# Fitting a minibinder to an HxlR family regulator

How can a small protein hold on to a surface crowded with charges? This site on a bacterial HxlR family transcriptional regulator mixes arginines and carboxylates with alanines and aromatic rings, and a binder must make up for the water it displaces from each polar group. All structures and changes in binding described here are predicted, not measured.

Target sequence: MRRTSFADWPCPVARTMDLLGDQWTMLVLRECFRGLTRFDEFAASLGIARTTLTERLDRLTGAGLLSRQRYQSRPPRYEYVLTESGRDFLPALAALMRWGEQWLMDGDPGTTVRHADCGRTAHGVVICSSCGEPLTNGTVRV

Starting binder: MTPVEREAEELTAFLKRIIAELDPLVGDGHPDNEGEDPELDRIYDAALVLAFRLRDATSRNLEEVVADARAARDEIVRKLGVSQ

The two are predicted to dock like this:
Amino acid sequence: MRRTSFADWPCPVARTMDLLGDQWTMLVLRECFRGLTRFDEFAASLGIARTTLTERLDRLTGAGLLSRQRYQSRPPRYEYVLTESGRDFLPALAALMRWGEQWLMDGDPGTTVRHADCGRTAHGVVICSSCGEPLTNGTVRV
Amino acid sequence: MTPVEREAEELTAFLKRIIAELDPLVGDGHPDNEGEDPELDRIYDAALVLAFRLRDATSRNLEEVVADARAARDEIVRKLGVSQ
Repeated sequence: MRRTSFADWPCPVARTMDLLGDQWTMLVLRECFRGLTRFDEFAASLGIARTTLTERLDRLTGAGLLSRQRYQSRPPRYEYVLTESGRDFLPALAALMRWGEQWLMDGDPGTTVRHADCGRTAHGVVICSSCGEPLTNGTVRV
Repeated sequence: MTPVEREAEELTAFLKRIIAELDPLVGDGHPDNEGEDPELDRIYDAALVLAFRLRDATSRNLEEVVADARAARDEIVRKLGVSQ
């Protein structure tokens, strides 16, 4: 069965999955938030095959989440820099990380995130944009 | 700080120095952008992998990762004639 495209769906989650819903693309983006910018850094950190990494970086740049910038000509070296839309994914990733931490780690916190402004261990929290209360299953109607 | 943790910090600093020194001389790892000296590309890649393994090491595997990094440092010193 060939890959299904969700490009025409009226669902933002389906369109997000069309872009990020494979095994590697969101993890590449996660490494960008950890400060990596270079092809060899992504390859070394993730253990991803180089041809696969090429395809995923092309997808992220083509969708406008990364900008490929050359910083050296000989040998040629490039950086993949988060754009505004790429940086704006960070809160969504933090929420995903919180959910995985809670339900998939069997009580082991695994990798933790530190908030730069306060210096403390942090978790992603999703709140209602109108009233500031947490969005939980009992408080959301779909 | 334990002795193995101190050695891990020293090896990390060494590997980061090698990475910085080789950076202008090597390709970026993309298949289309190879450097002019494949040996330097290989050394750079190995240093990166070990630096990330040290970053991600846990108490469970730290001694193993340090042993691998120490062996790599010794080989890099031998091949490049650099100081520790």

The binder presents two helices and the loop between them. Residues belong to the binder unless marked as the target's.

## 1. What do D45→F and F52→Y do to the starting design?

The pair is computed to be strongly favorable and is carried forward. D45 only grazes target R50, whereas F45 lies against target A43, A44 and R50, plausibly because small alanines leave a nonpolar surface that a ring can cover. Y52 keeps the contacts of F52 with target L36, E41, A44 and S45. Backbone hydrogen bonds from P24 to target Q72 and from G27 to target R77 are lost. This mutant alone cannot divide the credit.

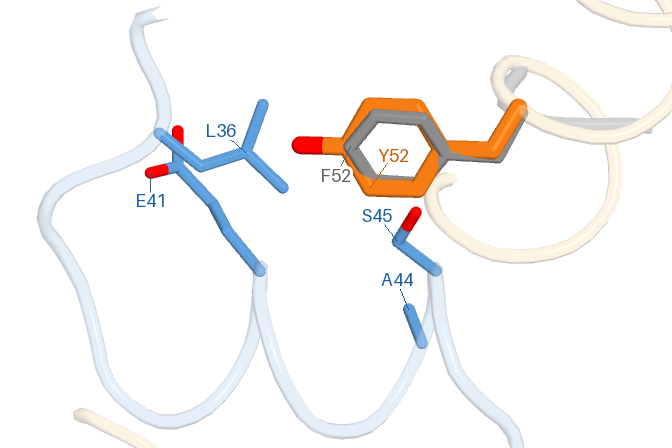
F52→Y beside target L36, E41, A44 and S45, with the old side chain gray, the new one orange and target residues blue. Throughout, dashed lines are the polar contacts of just the one model drawn; a bond that most other predictions lack is treated as absent in the text.

## 2. What follows from adding E21→L, H30→N and Y44→N?

The mutant is computed to be favorable and becomes the best design so far. Position 21 has no steady target contact in either form, N30 touches target F39 less than histidine does, and N44, like the tyrosine, only brushes target D40. P31 also leaves target F39, and R55 loses its hydrogen bond to target S45. The contacts do not explain the gain.

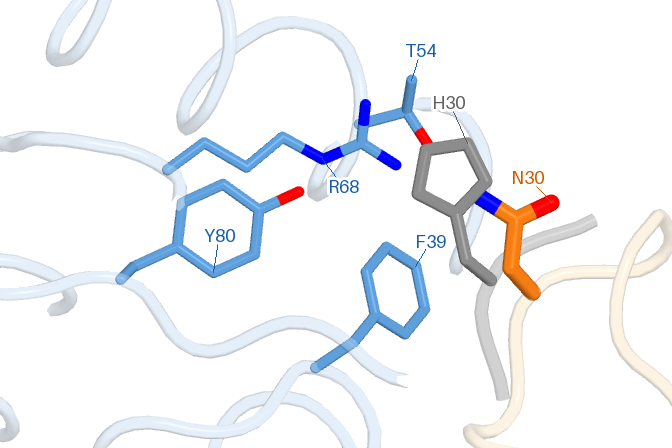
H30→N with target F39, T54, R68 and Y80.

## 3. How do D23→Y, V26→T and N30→G fare?

They are computed to be about neutral and are not kept. Position 23 trades salt bridges with target R38 and R77 for packing against target R38 and Y71, plus a hydrogen bond to the latter. T26 retains the backbone hydrogen bond to target R77, and G30 stays marginal. Gains and losses may simply cancel.

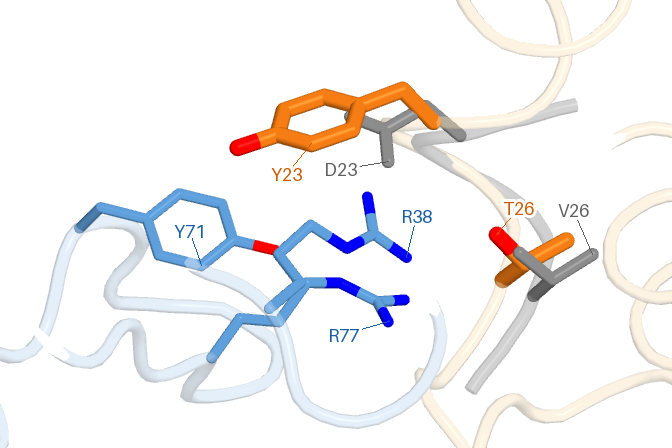
D23→Y and V26→T with target R38, Y71 and R77.

## 4. What is the effect of G27→D with F45→M?

This pair is computed to be unfavorable. D27 loses the glycine's faint contacts, and M45 reaches target A44 but no longer its neighbor A43. A flexible chain may cover the alanines less well than a ring, although losing glycine could also strain the loop.

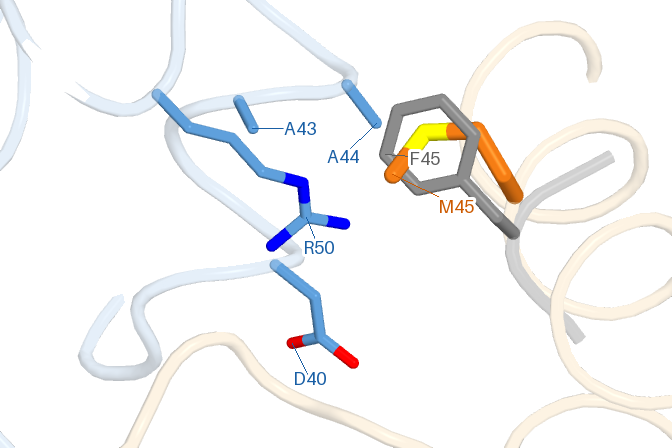
F45→M with target D40, A43, A44 and R50.

## 5. What happens with D23→E, V26→I and L48→F?

The combination is computed to be strongly unfavorable. In the best design so far, D23 pairs with target R38 and R77, the V26 backbone bonds to that same R77, and L48 rests on target D40. All three replacements are larger, so crowding is possible, but the mutant has no reliable placement in which to check.

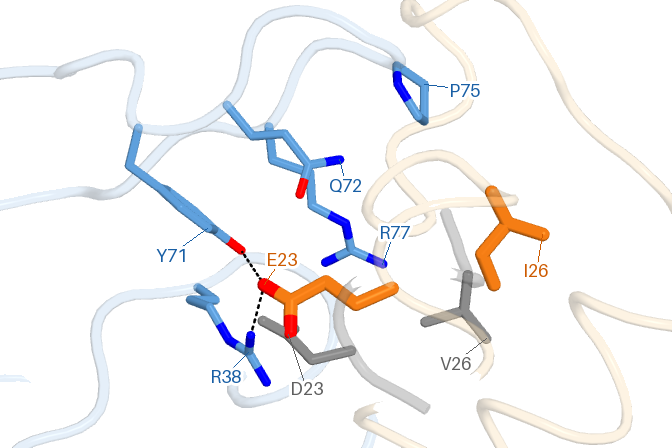
D23→E and V26→I with target R38, Y71, Q72, P75 and R77.

## 6. How does the binder respond to D28→S, F45→W and Y52→R?

The response is computed to be strongly unfavorable, and the bound arrangement becomes uncertain. These substitutions alter D28, whose backbone bonds to that of target D40, and both rings flanking target A44. Extra bulk and a new charge may disrupt that packing.

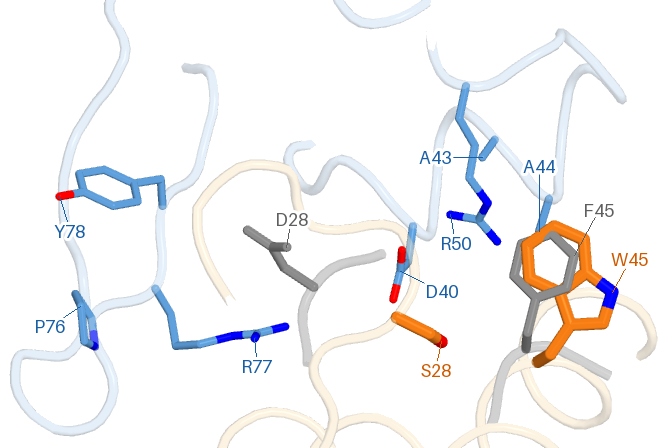
F45→W and D28→S with target D40, A43, A44, R50 and R77.

## 7. What comes of V26→I and N44→S?

Together they are computed to be unfavorable. I26 preserves the backbone hydrogen bond to target R77, S44 loses a glancing contact with target D40, and R55 regains its hydrogen bond to target S45. These small shifts offer no clear explanation.

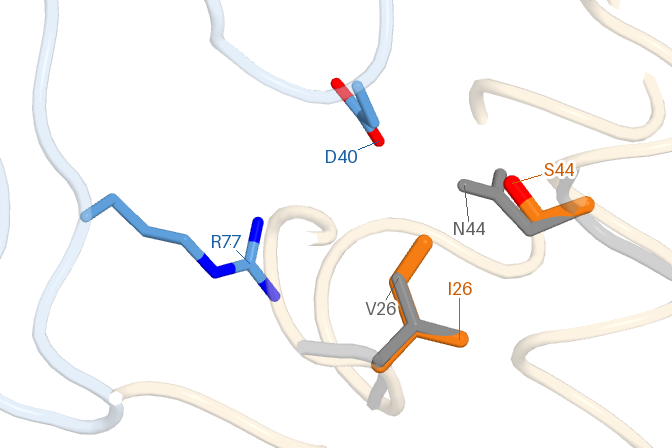
V26→I and N44→S with target D40 and R77.

## 8. What do D28→R, L48→A and R60→E change?

This mutant is computed to be strongly unfavorable and cannot be placed with confidence. The old contacts suggest several causes: position 28 supports the backbone link to target D40, alanine lacks the reach of L48 toward that residue, and E60 reverses a charge that pairs with target D108.

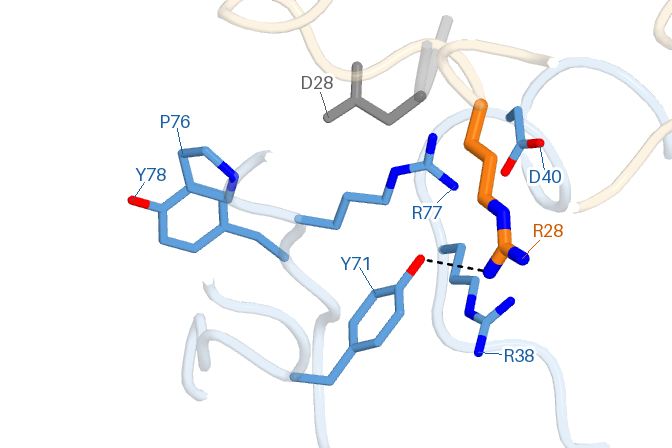
D28→R with target R38, D40, Y71, P76, R77 and Y78.

## 9. Where do F45→Y, V49→E and R55→F lead?

Their effect is computed to be strongly unfavorable, with no dependable model of the complex. F45 and V49 normally cover target A44, where a hydroxyl or carboxylate may be costly to bury. Phenylalanine also cannot replace the salt bridge from R55 to target E31.

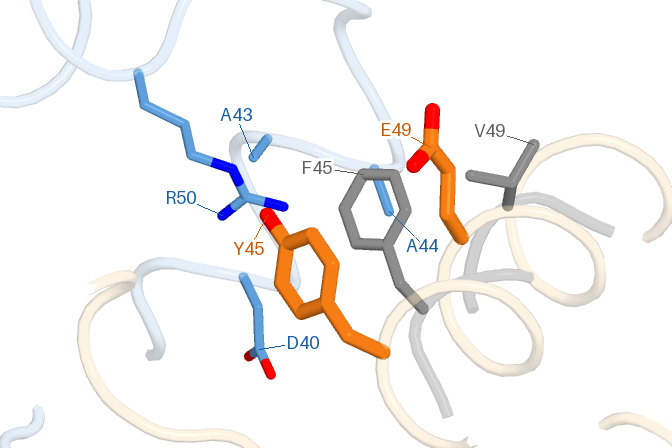
F45→Y and V49→E, overlaid on the earlier design's pose, with target D40, A43, A44 and R50.

## 10. What about D28→S, F45→Q and V49→E?

These are computed to be strongly unfavorable. S28 loses the backbone hydrogen bond to target D40, suggesting that the aspartate helps shape the loop. Q45 only skims target D40 and A44, while E49 sits against that alanine, whose methyl group cannot compensate a charge. Each change could contribute.

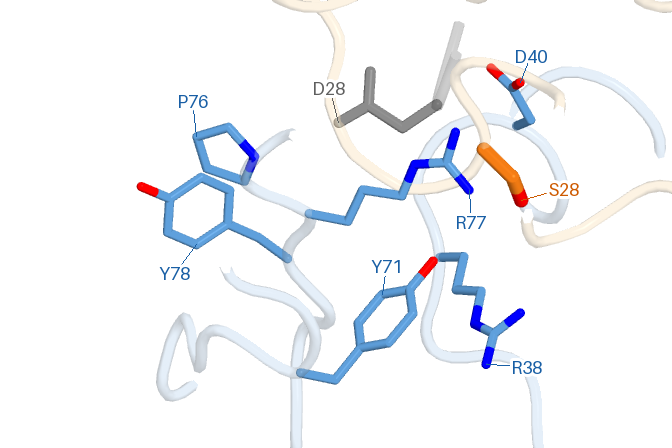
D28→S with target R38, D40, Y71, P76, R77 and Y78.

## 11. How do D23→Y, F45→A and R55→Y act together?

The set is computed to be strongly unfavorable, leaving the binder's position unresolved. Since Y23 is tolerated in mutant 3, suspicion falls on losing the ring over target A43 and A44, the salt bridge to target E31, or both.

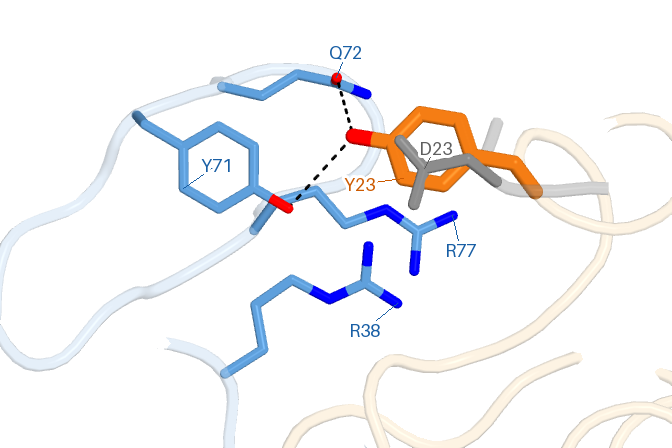
D23→Y with target R38, Y71, Q72 and R77.

## 12. What results from D23→Y, N30→G and E34→P?

This mutant is computed to be favorable and replaces mutant 2 as the best design so far. Y23 gives up the aspartate's salt bridges, hydrogen-bonds to target Y71 and lies against target R77, keeping its backbone bond there. G30 only brushes target F39, and position 34 still has no steady contact. Nearby, D32 gains a salt bridge to target R68 and packing against target Y78.

Proline may stiffen the loop in a useful shape. However, mutant 3 differs both in lacking P34 and in carrying T26, so the proline's effect is not isolated.

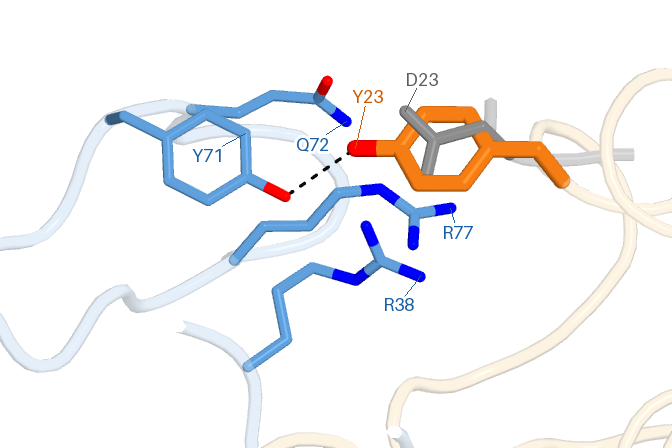
D23→Y beside target R38, Y71, Q72 and R77.

## 13. What do P24→S and R55→G do?

The pair is computed to be strongly unfavorable. S24 adds a backbone hydrogen bond to target R77, but G55 loses both the salt bridge to target E31 and the packing against target R34. Arginine therefore seems useful despite the like charge nearby, though glycine may also destabilize the helix.

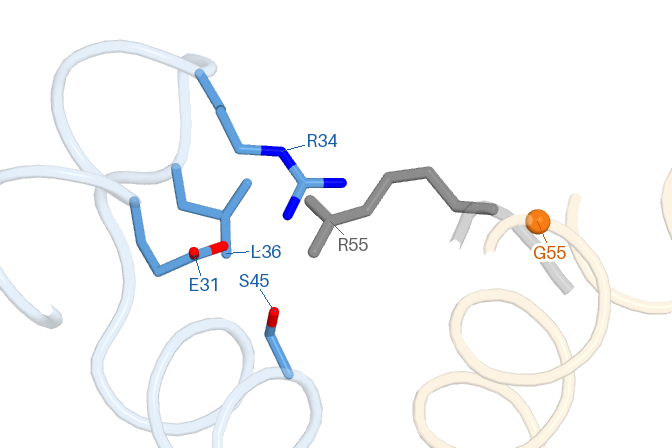
R55→G with target E31, R34, L36 and S45.

## 14. How do Y23→Q, D28→R and R60→V compare?

They are computed to be strongly unfavorable. Q23 keeps the backbone bond to target R77 but loses the hydrogen bond to target Y71. R28 leaves target D40 to lie against target P75 and R77, where the positive charges may repel. V60 no longer reaches target D108.

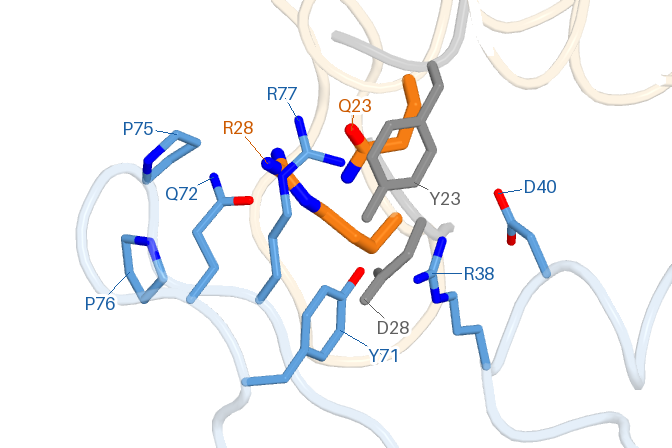
D28→R and Y23→Q with target R38, D40, Y71, P75 and R77.

## 15. What follows from Y23→T, Y52→F and R55→A?

The outcome is computed to be strongly unfavorable, and no trustworthy binding geometry emerges. Threonine is probably too short to reach target Y71, and alanine cannot pair with target E31. Any effect of removing the Y52 hydroxyl is hidden among these changes.

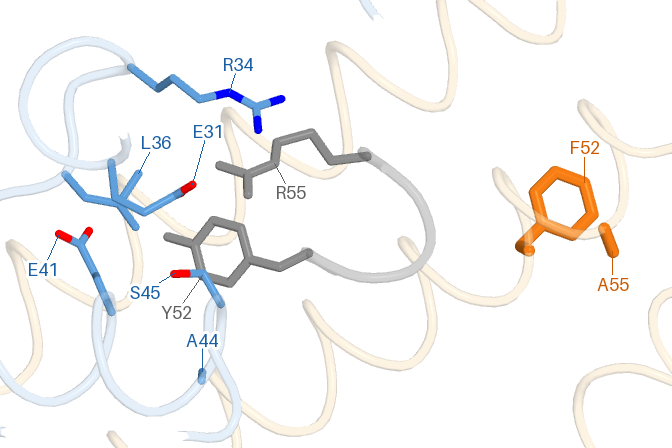
Y52→F and R55→A, overlaid on the earlier design's pose, with target E31, R34, L36, E41, A44 and S45.

## 16. What is the effect of E9→A with Y52→F?

It is computed to be about neutral, and neither substitution is kept. Position 9 makes no steady target contact, and F52 meets target L36, E41, A44 and S45 just as tyrosine does. The hydroxyl appears dispensable, which points to D45→F as the likelier source of the gain in mutant 1.

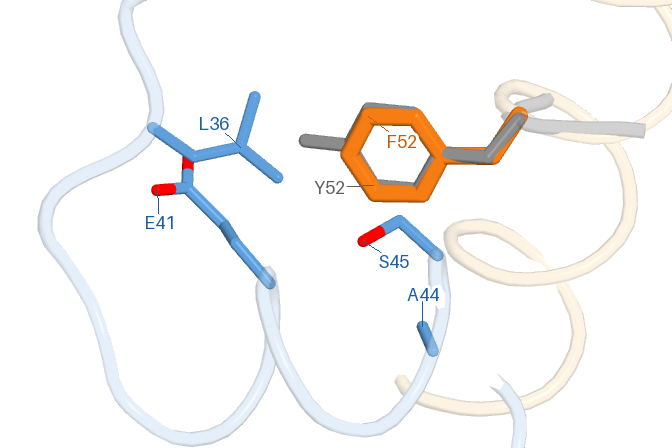
Y52→F with target L36, E41, A44 and S45.

## What this target wants from a binder

Mutant 12 is the best overall, with a confidently modelled interface and predicted binding far better than the start. It carries E21→L, D23→Y, H30→G, E34→P, Y44→N, D45→F and F52→Y.

Final binder: MTPVEREAEELTAFLKRIIALLYPLVGDGGPDNPGEDPELDRINFAALVLAYRLRDATSRNLEEVVADARAARDEIVRKLGVSQ

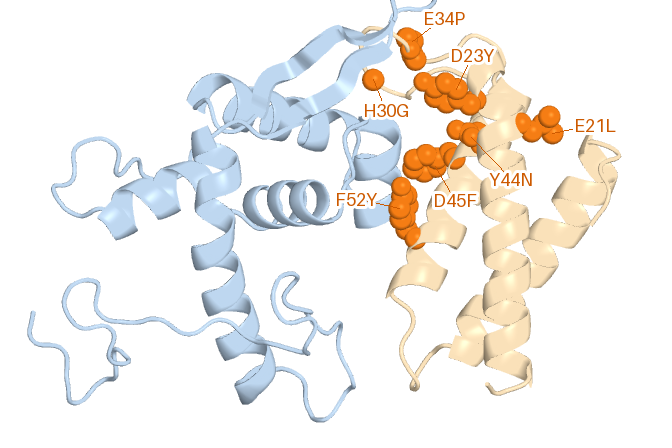
The final complex, with the target pale blue, the binder pale orange and side chains that differ from the start as orange spheres.

The predictions favor a nonpolar face on the binder's second helix around target A44: phenylalanine at 45, leucine at 48, valine at 49, and tyrosine or phenylalanine at 52. At its edge, R55 pairs with target E31, and the untested D56 with target R34.

Around the loop, they favor keeping backbone hydrogen bonds from V26, D28 and G29 to target R77, D40 and R50, respectively. Position 23 accepts aspartate or tyrosine, with the best result when Y23 accompanies G30 and P34.

Because substitutions come in groups, the warnings are inferences. The predictions argue against replacing F45, D28 or R55, resizing L48, and placing charge at 49 or 52, beside the target's alanine patch.